A minibinder against an ATP-binding protein from Eubacteriales

A methionine stands out on the helical face of this target, offering a flexible, nonpolar side chain within reach of a row of acidic residues. The target is an ATP-binding protein from Eubacteriales, possibly a single domain of it, and the binder is a helical miniprotein of 75 residues. All structures here are predicted, and each change in binding reflects a model's judgment of the variant's interface, not a measurement.

Target sequence: MTQRTFDAVRENLDQVLTFLDSQLENWDCPMRVQMQLDVAVEELFVNIASYAYVDKTGIADITIELLPGQVVQITFRDSGIPYNPLEKPDPDITKPAEEREIGGLGIYIVKKSMDEVLYRYEDGQNILTIRKAF

Starting binder: MDYFEIIAALTSPRARRIAKRFFRLLERHPVDDEELEELIELMRELLMHDPEAYDKFLEALDRFLRERRRRRRRR

This is the structural model for those sequences.
């Protein structure tokens, strides 16, 4: 289990992905799974940066684990306002695609590519967990 | 035109990041033809919102694979 804390801002995305990639490479994760996890982590971190904290900089806590059976588990924790991205409506077909479809499309891709996506709000924290077996 | 020039010219920042990661990983992960077909299908889904980016990705991939084959056959 490896944990890091980041300011929840888009400028830290490269550091978040570097943290993820170093773990996946240590585990000889197949390229397909690494691509899927990289994209999923980007979408989820950007969601925290966009929605968790209003008019202030907050913290995202990211934990990366390899569970028995070669299952990568990644847990995002933030202390922002309660927000479940999994309940986001399907992309609105009547809106310009470049901005709003990208946001709704992002979480759709996460749900489609991961084996499990779980959300809970507990003890003042948003806790989002993804799992992918390889 | 070199494959990274094609990728750099993509207008969507998201598409550029995804394509750049693909090639960085492909350089480090030897894959067979079946794995490559699966990865191409994955890229189609990841770029589903930007068909132009997907077409340019395929062009870049062809260039990358030709260049890699040339390097391996030279010796």
């Amino acid at each position: 289990m490896t944990q890091r804390t980041f300011d929840a801002v888009r400028e830290n995305l490269d550091q978040v992905l570097t943290f993820l990639d170093s773990q996946l490479e240590n585990w000889d994760c197949p390229m397909r799974v690494q691509m899927q996890l990289d994209v999923a982590v980007e979408e989820l971190f950007v969601n925290i940066a966009s929605y968790a904290y209003v008019d202030k900089t907050g913290i995202a806590d990211i934990t990366i684990e390899l569970l028995p059976g070669q299952v990568v588990q990644i847990t995002f924790r933030d202390s922002g306002i309660p927000y479940n991205p999994l309940e986001k409506p399907d992309p609105d077909i009547t809106k310009p695609a470049e901005e709003r479809e990208i946001g709704g499309l992002g979480i759709y891709i996460v749900k489609k590519s991961m084996d499990e996506v779980l959300y809970r709000y507990e003890d003042g924290q948003n806790i989002l967990t993804i799992r992918k077996a390889f | 035109m070199d494959y990274f020039e094609i990728i750099a010219a993509l207008t969507s920042p998201r598409a550029r990041r995804i394509a750049k990661r693909f090639f960085r990983l492909l350089e480090r992960h030897p894959v067979d033809d079946e794995e490559l077909e699966e990865l191409i299908e994955l890229m189609r889904e990841l770029l589903m919102h930007d068909p132009e980016a997907y077409d340019k990705f395929l062009e870049a991939l062809d260039r990358f694979l030709r260049e890699r084959r040339r390097r391996r056959r030279r010796r």

The methionine is target M35. Together with target M31 and V39, it forms a nonpolar strip that meets F22, L25 and L26 of the binder's second helix and L39, L42 and L46 of its third. Alongside, binder R14, R17, R21 and R28 form salt bridges with the target's acids. Each step alters the current lead, the best design so far, and is compared with it.

Step 1. F22Q is computed to be strongly unfavorable. Binder F22 lies against target M31 and M35, whereas the glutamine variant cannot be placed on the target with confidence. Methionine pairs well with aromatic rings, and a polar amide is probably a poor replacement.

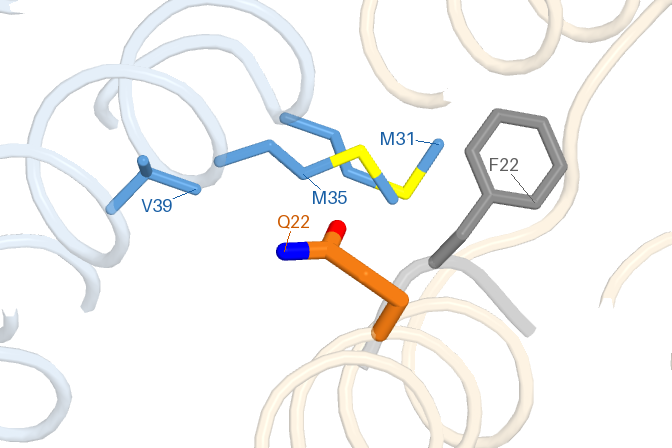
Binder F22Q near target M31, M35 and V39, with the old side chain in gray, the new one in orange and target residues in blue. Only one of the repeated predictions is pictured each time, with dashes for its possible hydrogen bonds; the discussion ignores those that don't recur across predictions.

Step 2. With L46E, predicted affinity falls sharply. The leucine rests on target V39, and no reliable bound arrangement emerges for the glutamate. A likely reason is the cost of stripping water from a charge to set it against a nonpolar surface.

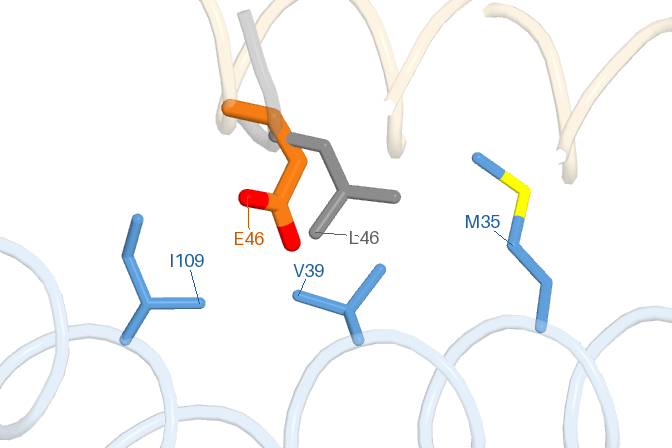
Binder L46E with target M35, V39 and I109.

Step 3. M48A underperforms in silico. Neither side chain at this binder loop position keeps a steady hold on the target, so the contacts leave the loss unexplained.

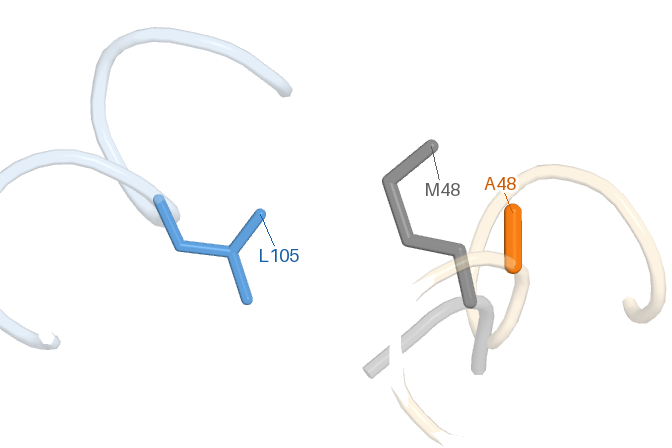
Binder M48A with target L105.

Step 4. R21N+H29V is heavily disfavored by the calculation. Binder R21 forms salt bridges with target D21 and D38. Asparagine gives these up, keeping contact with target M35 and making a hydrogen bond to target E42. Binder V29 still touches target M31, but binder F22 and L26 no longer do, and binder R24 takes up target D38. Losing a positive charge among acids is a plausible cost, though the two substitutions cannot be judged separately.

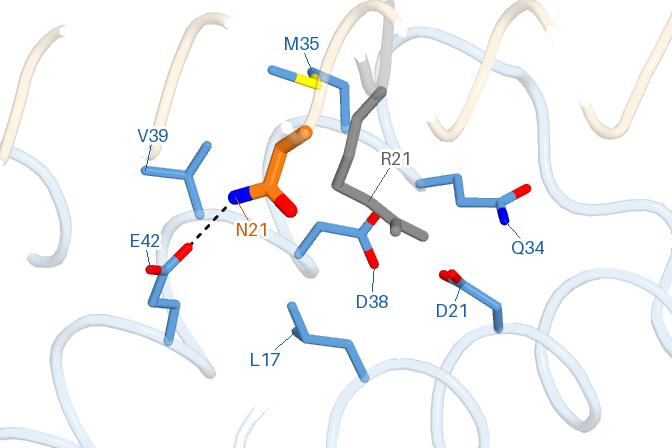
Binder R21N with target residues including D21, M35, D38 and E42.

Step 5. Predicted affinity drops steeply with F22Q+H29N. Both original residues touch target M31, and the variant has no dependable placement. Since F22Q does the same by itself, the step reveals little about asparagine at binder position 29.

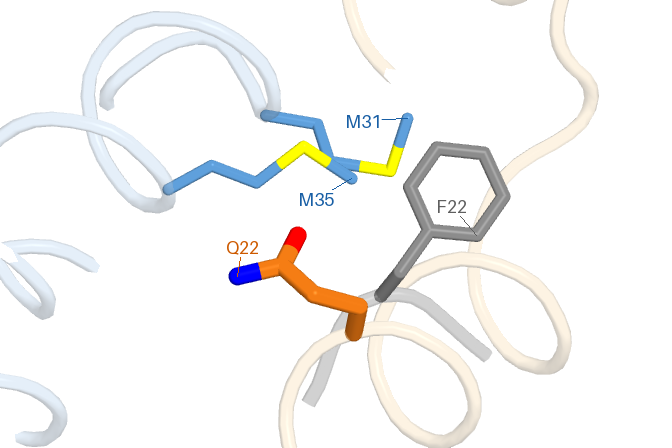
Binder F22Q with target M31 and M35.

Step 6. L46K underperforms badly in silico. The leucine's contact with target V39 gives way to an uncertain binding geometry, as it does with glutamate. Because opposite charges fare alike, the problem appears to be charge of either sign on this nonpolar patch.

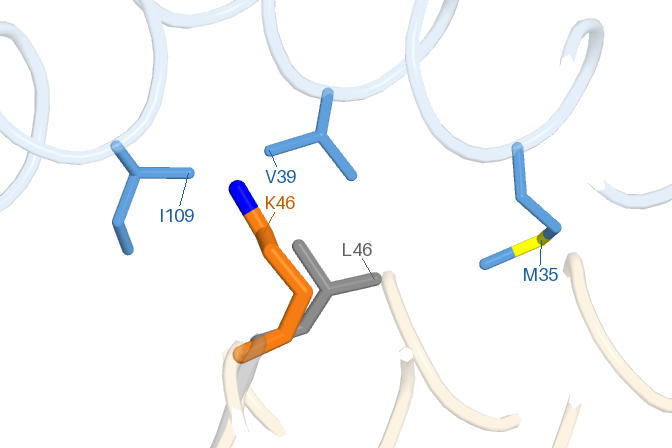
Binder L46K, with the variant overlaid on the earlier design's pose, beside target M35, V39 and I109.

Step 7. The calculation strongly disfavors L39Y. Tyrosine meets target M31 and R32 just as leucine does, and the only contact lost is between binder H29 and target M31. So small a change does not account for the size of the penalty, although a rigid ring may fit this space less well.

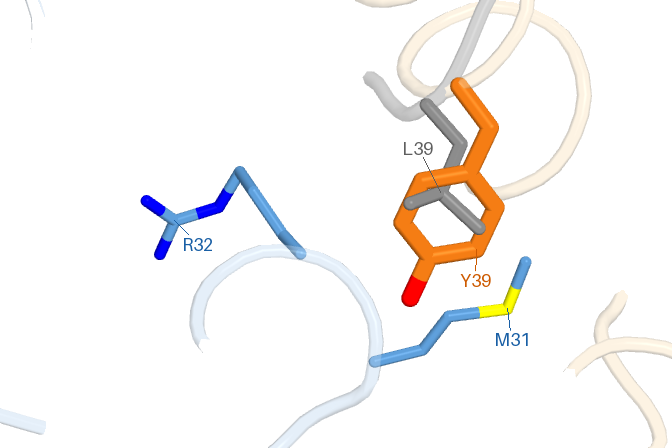
Binder L39Y with target M31 and R32.

Step 8. H29V+L42Q is computed to be highly unfavorable. Binder L42 nestles against target R32, M35 and Q36, while glutamine offers only a hydrogen bond to the R32 backbone. Binder V29 and L26 both lose touch with target M31, and a salt bridge appears between binder E45 and target K112. The new polar links seem not to repay the lost nonpolar contact, but either substitution could be responsible.

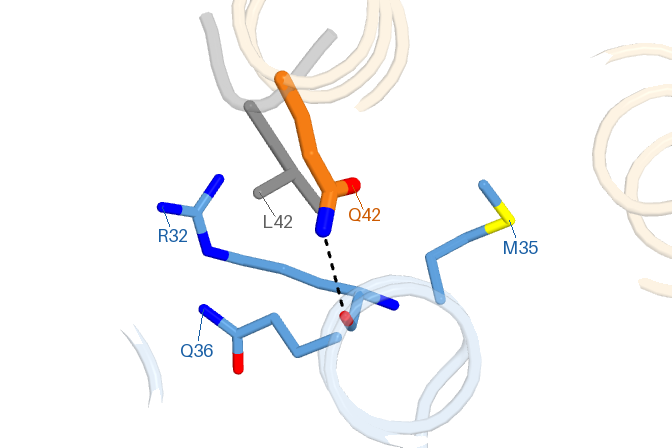
Binder L42Q with target R32, M35 and Q36.

Step 9. L39F brings a large fall in predicted affinity. Phenylalanine retains the leucine's contacts with target M31 and R32 and reaches target M35, while binder F22 parts from M31. Both aromatic residues tried here fare poorly, which suggests that the trouble lies in the ring's bulk or shape and not in tyrosine's hydroxyl.

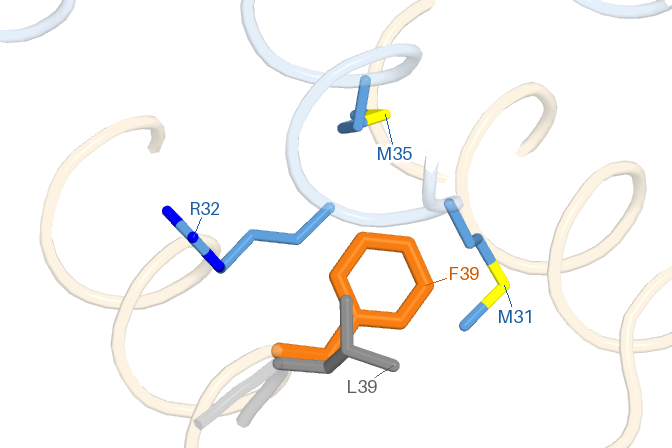
Binder L39F with target M31, R32 and M35.

Step 10. H49Q leaves predicted affinity essentially unchanged. Histidine and glutamine both lean on target L105, so the imidazole ring seems to supply nothing that an amide of similar size cannot. The starting design remains the current lead.

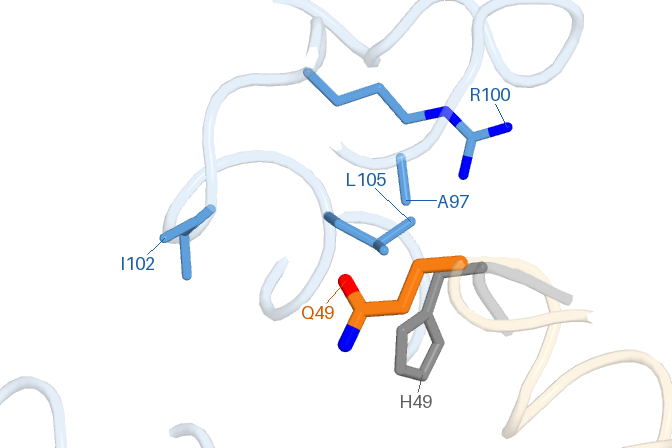
Binder H49Q with target A97, R100, I102 and L105.

Step 11. R28K+H29F underperforms by a wide margin in silico. In the current lead, binder R28 pairs with target E25 and binder H29 touches target M31, but the variant's position on the target is uncertain. Lysine preserves the charge with a different reach, and phenylalanine removes histidine's hydrogen-bonding ability. Which matters more is unresolved.

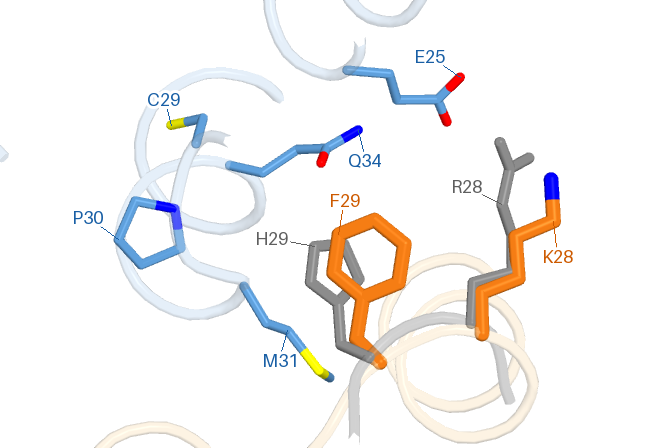
Binder R28K+H29F, with the variant overlaid on the earlier design's pose, near target E25, M31 and Q34.

Step 12. L25F+L46F is computed to be about neutral. Binder F25 keeps the leucine's contacts with target M31, Q34 and M35, and binder F46 extends from target V39 to I109. The binder shifts, drawing its F22 and L26 away from target M31 and moving the R21 salt bridge from target D38 to D14. Gains and losses may cancel, and the pair is not carried forward.

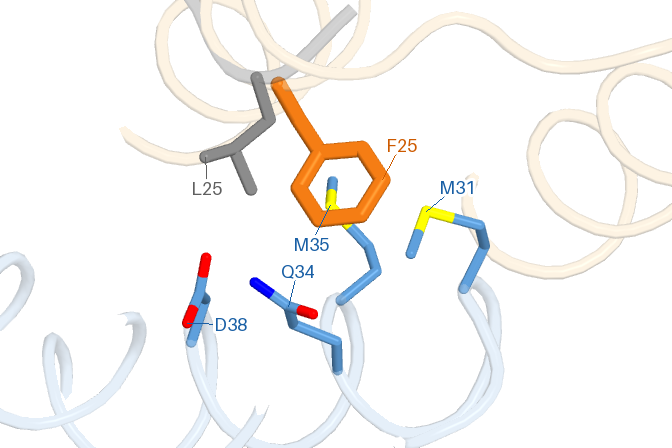
Binder L25F, with the old binder overlaid on the new pose, beside target M31, Q34, M35 and D38.

Step 13. Predicted affinity falls with I18M+R21E. Binder I18 only grazes target M35 and V39, whereas methionine reaches target I109. Glutamate at binder position 21 abandons the salt bridges to target D21 and D38 and sits close to the like charges of target D38 and E42. Repulsion is a reasonable suspect, though neither substitution is tested alone.

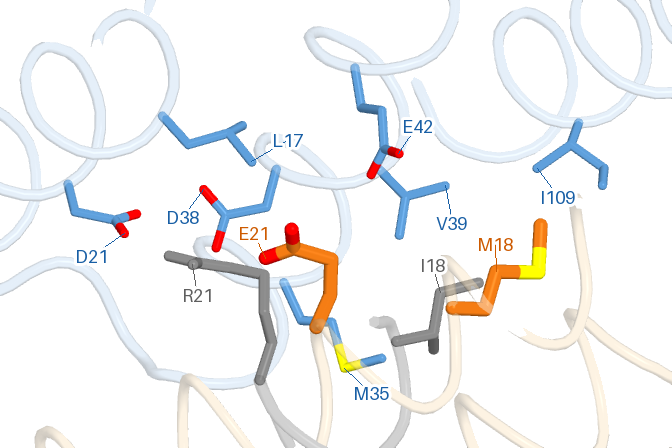
Binder I18M+R21E with target residues including D21, D38, E42 and I109.

Step 14. L46F+H49F outperforms the current lead in silico. Binder F46 spreads beyond target V39 to M35, Q36 and I109, and binder F49 adds target I93 and Y108 to the histidine's contact with L105. Binder I18 also settles onto target V39. Covering more nonpolar surface probably outweighs the loss of the salt bridge from binder R21 to target D38 and of the contact between binder F22 and target M31. The credit belongs to the pair, and both substitutions are carried forward in the new lead.

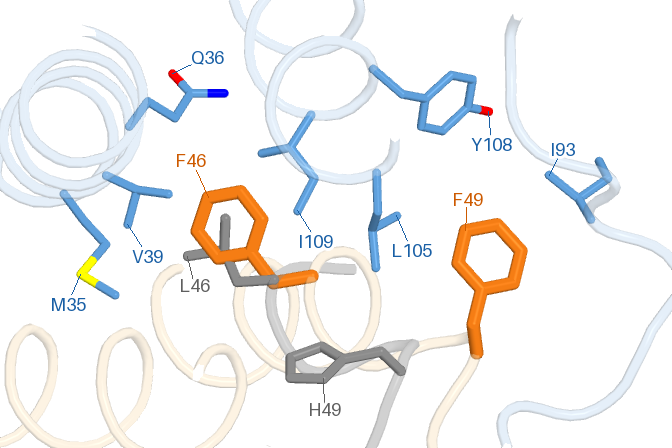
Binder L46F+H49F with target residues including V39, I93, L105, Y108 and I109.

Step 15. A60I makes no appreciable difference to predicted affinity. This position in the binder's fourth helix has no lasting target contact with either side chain, and nonpolar contacts elsewhere are only reshuffled. Alanine is retained.

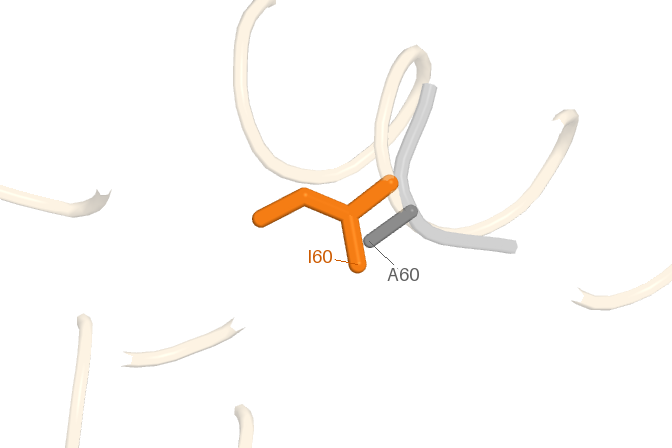
Binder A60I, with no target residue near enough to be drawn.

Step 16. The calculation is indifferent to E38D. Binder E38 hardly reaches target R32, while aspartate lies against it, with a salt bridge and a backbone hydrogen bond. These contacts bring no computed gain, perhaps because an exposed ion pair must compete with water. The current lead stands.

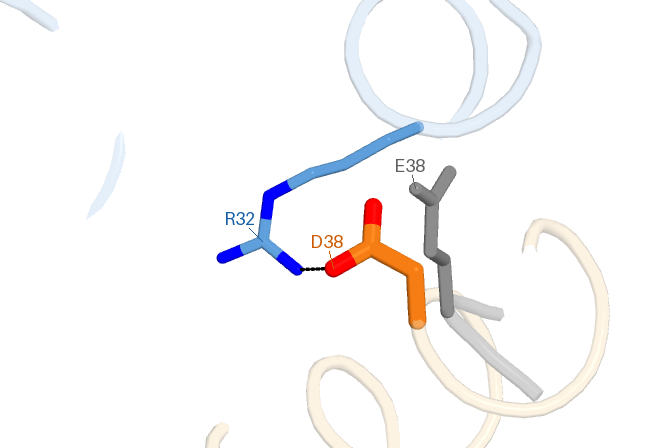
Binder E38D with target R32.

Step 17. With L25K, predicted affinity rises. In the current lead, binder L25 touches target Q34 and M35. Lysine keeps both, adds target M31, hydrogen-bonds to Q34 and forms salt bridges with target D21 and D38. Binder R21 regains D38, and binder F22 and L26 return to M31, although binder H29 leaves it. Lysine probably suits this boundary because its hydrocarbon stem can cover the methionines while its charged tip reaches the acids. The substitution is kept.

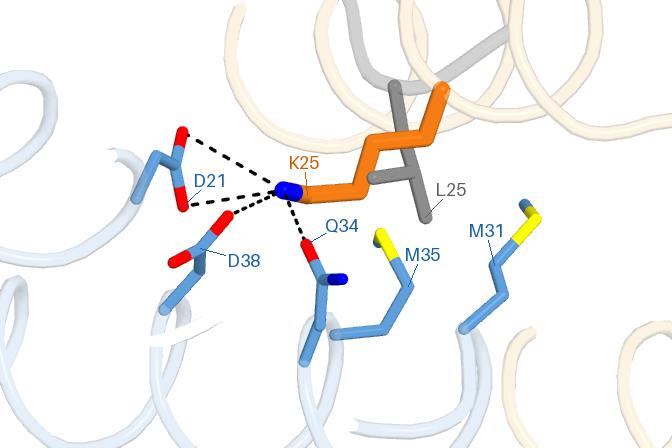
Binder L25K with target D21, M31, Q34, M35 and D38.

The best design overall combines L25K+L46F+H49F. It far outperforms the starting binder in silico, and its interface is predicted with confidence.

Final binder: MDYFEIIAALTSPRARRIAKRFFRKLERHPVDDEELEELIELMREFLMFDPEAYDKFLEALDRFLRERRRRRRRR

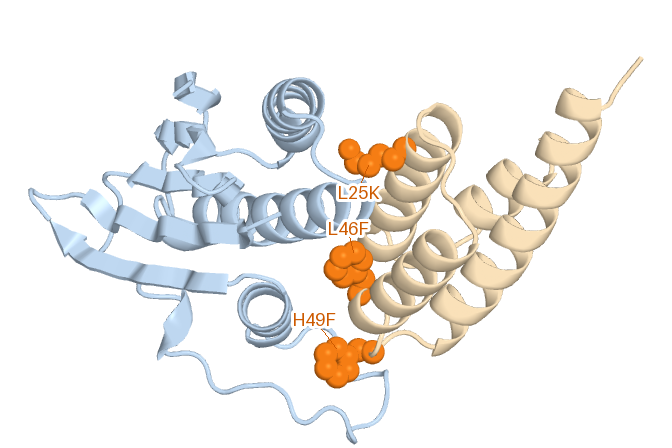
The final complex, with the target in pale blue, the binder in pale orange and the side chains that differ from the start as orange spheres.

For this target, the predictions favor a nonpolar center bordered by positive charge. On the binder, phenylalanine at position 22 and leucines at 26, 39 and 42 cover the helix running from target M31 to Q36. Phenylalanines at 46 and 49, favored as a pair, extend the cover across target V39, I109, L105, I93 and P91. Along the acidic border, binder K25 and R21 meet target D21 and D38, while binder R17 and R14 meet target E42 and E43. Binder M48, which touches target Y108 in the final model, is preferred to alanine.

The predictions disfavor glutamine at binder position 22, either charge at 46 and aromatic rings at 39. They also argue for leaving binder R21, R28, H29 and L42 in place, though that evidence comes only from combined substitutions. Added charge is favored where, as at binder position 25, the side chain can reach the target's acids while preserving its nonpolar contacts.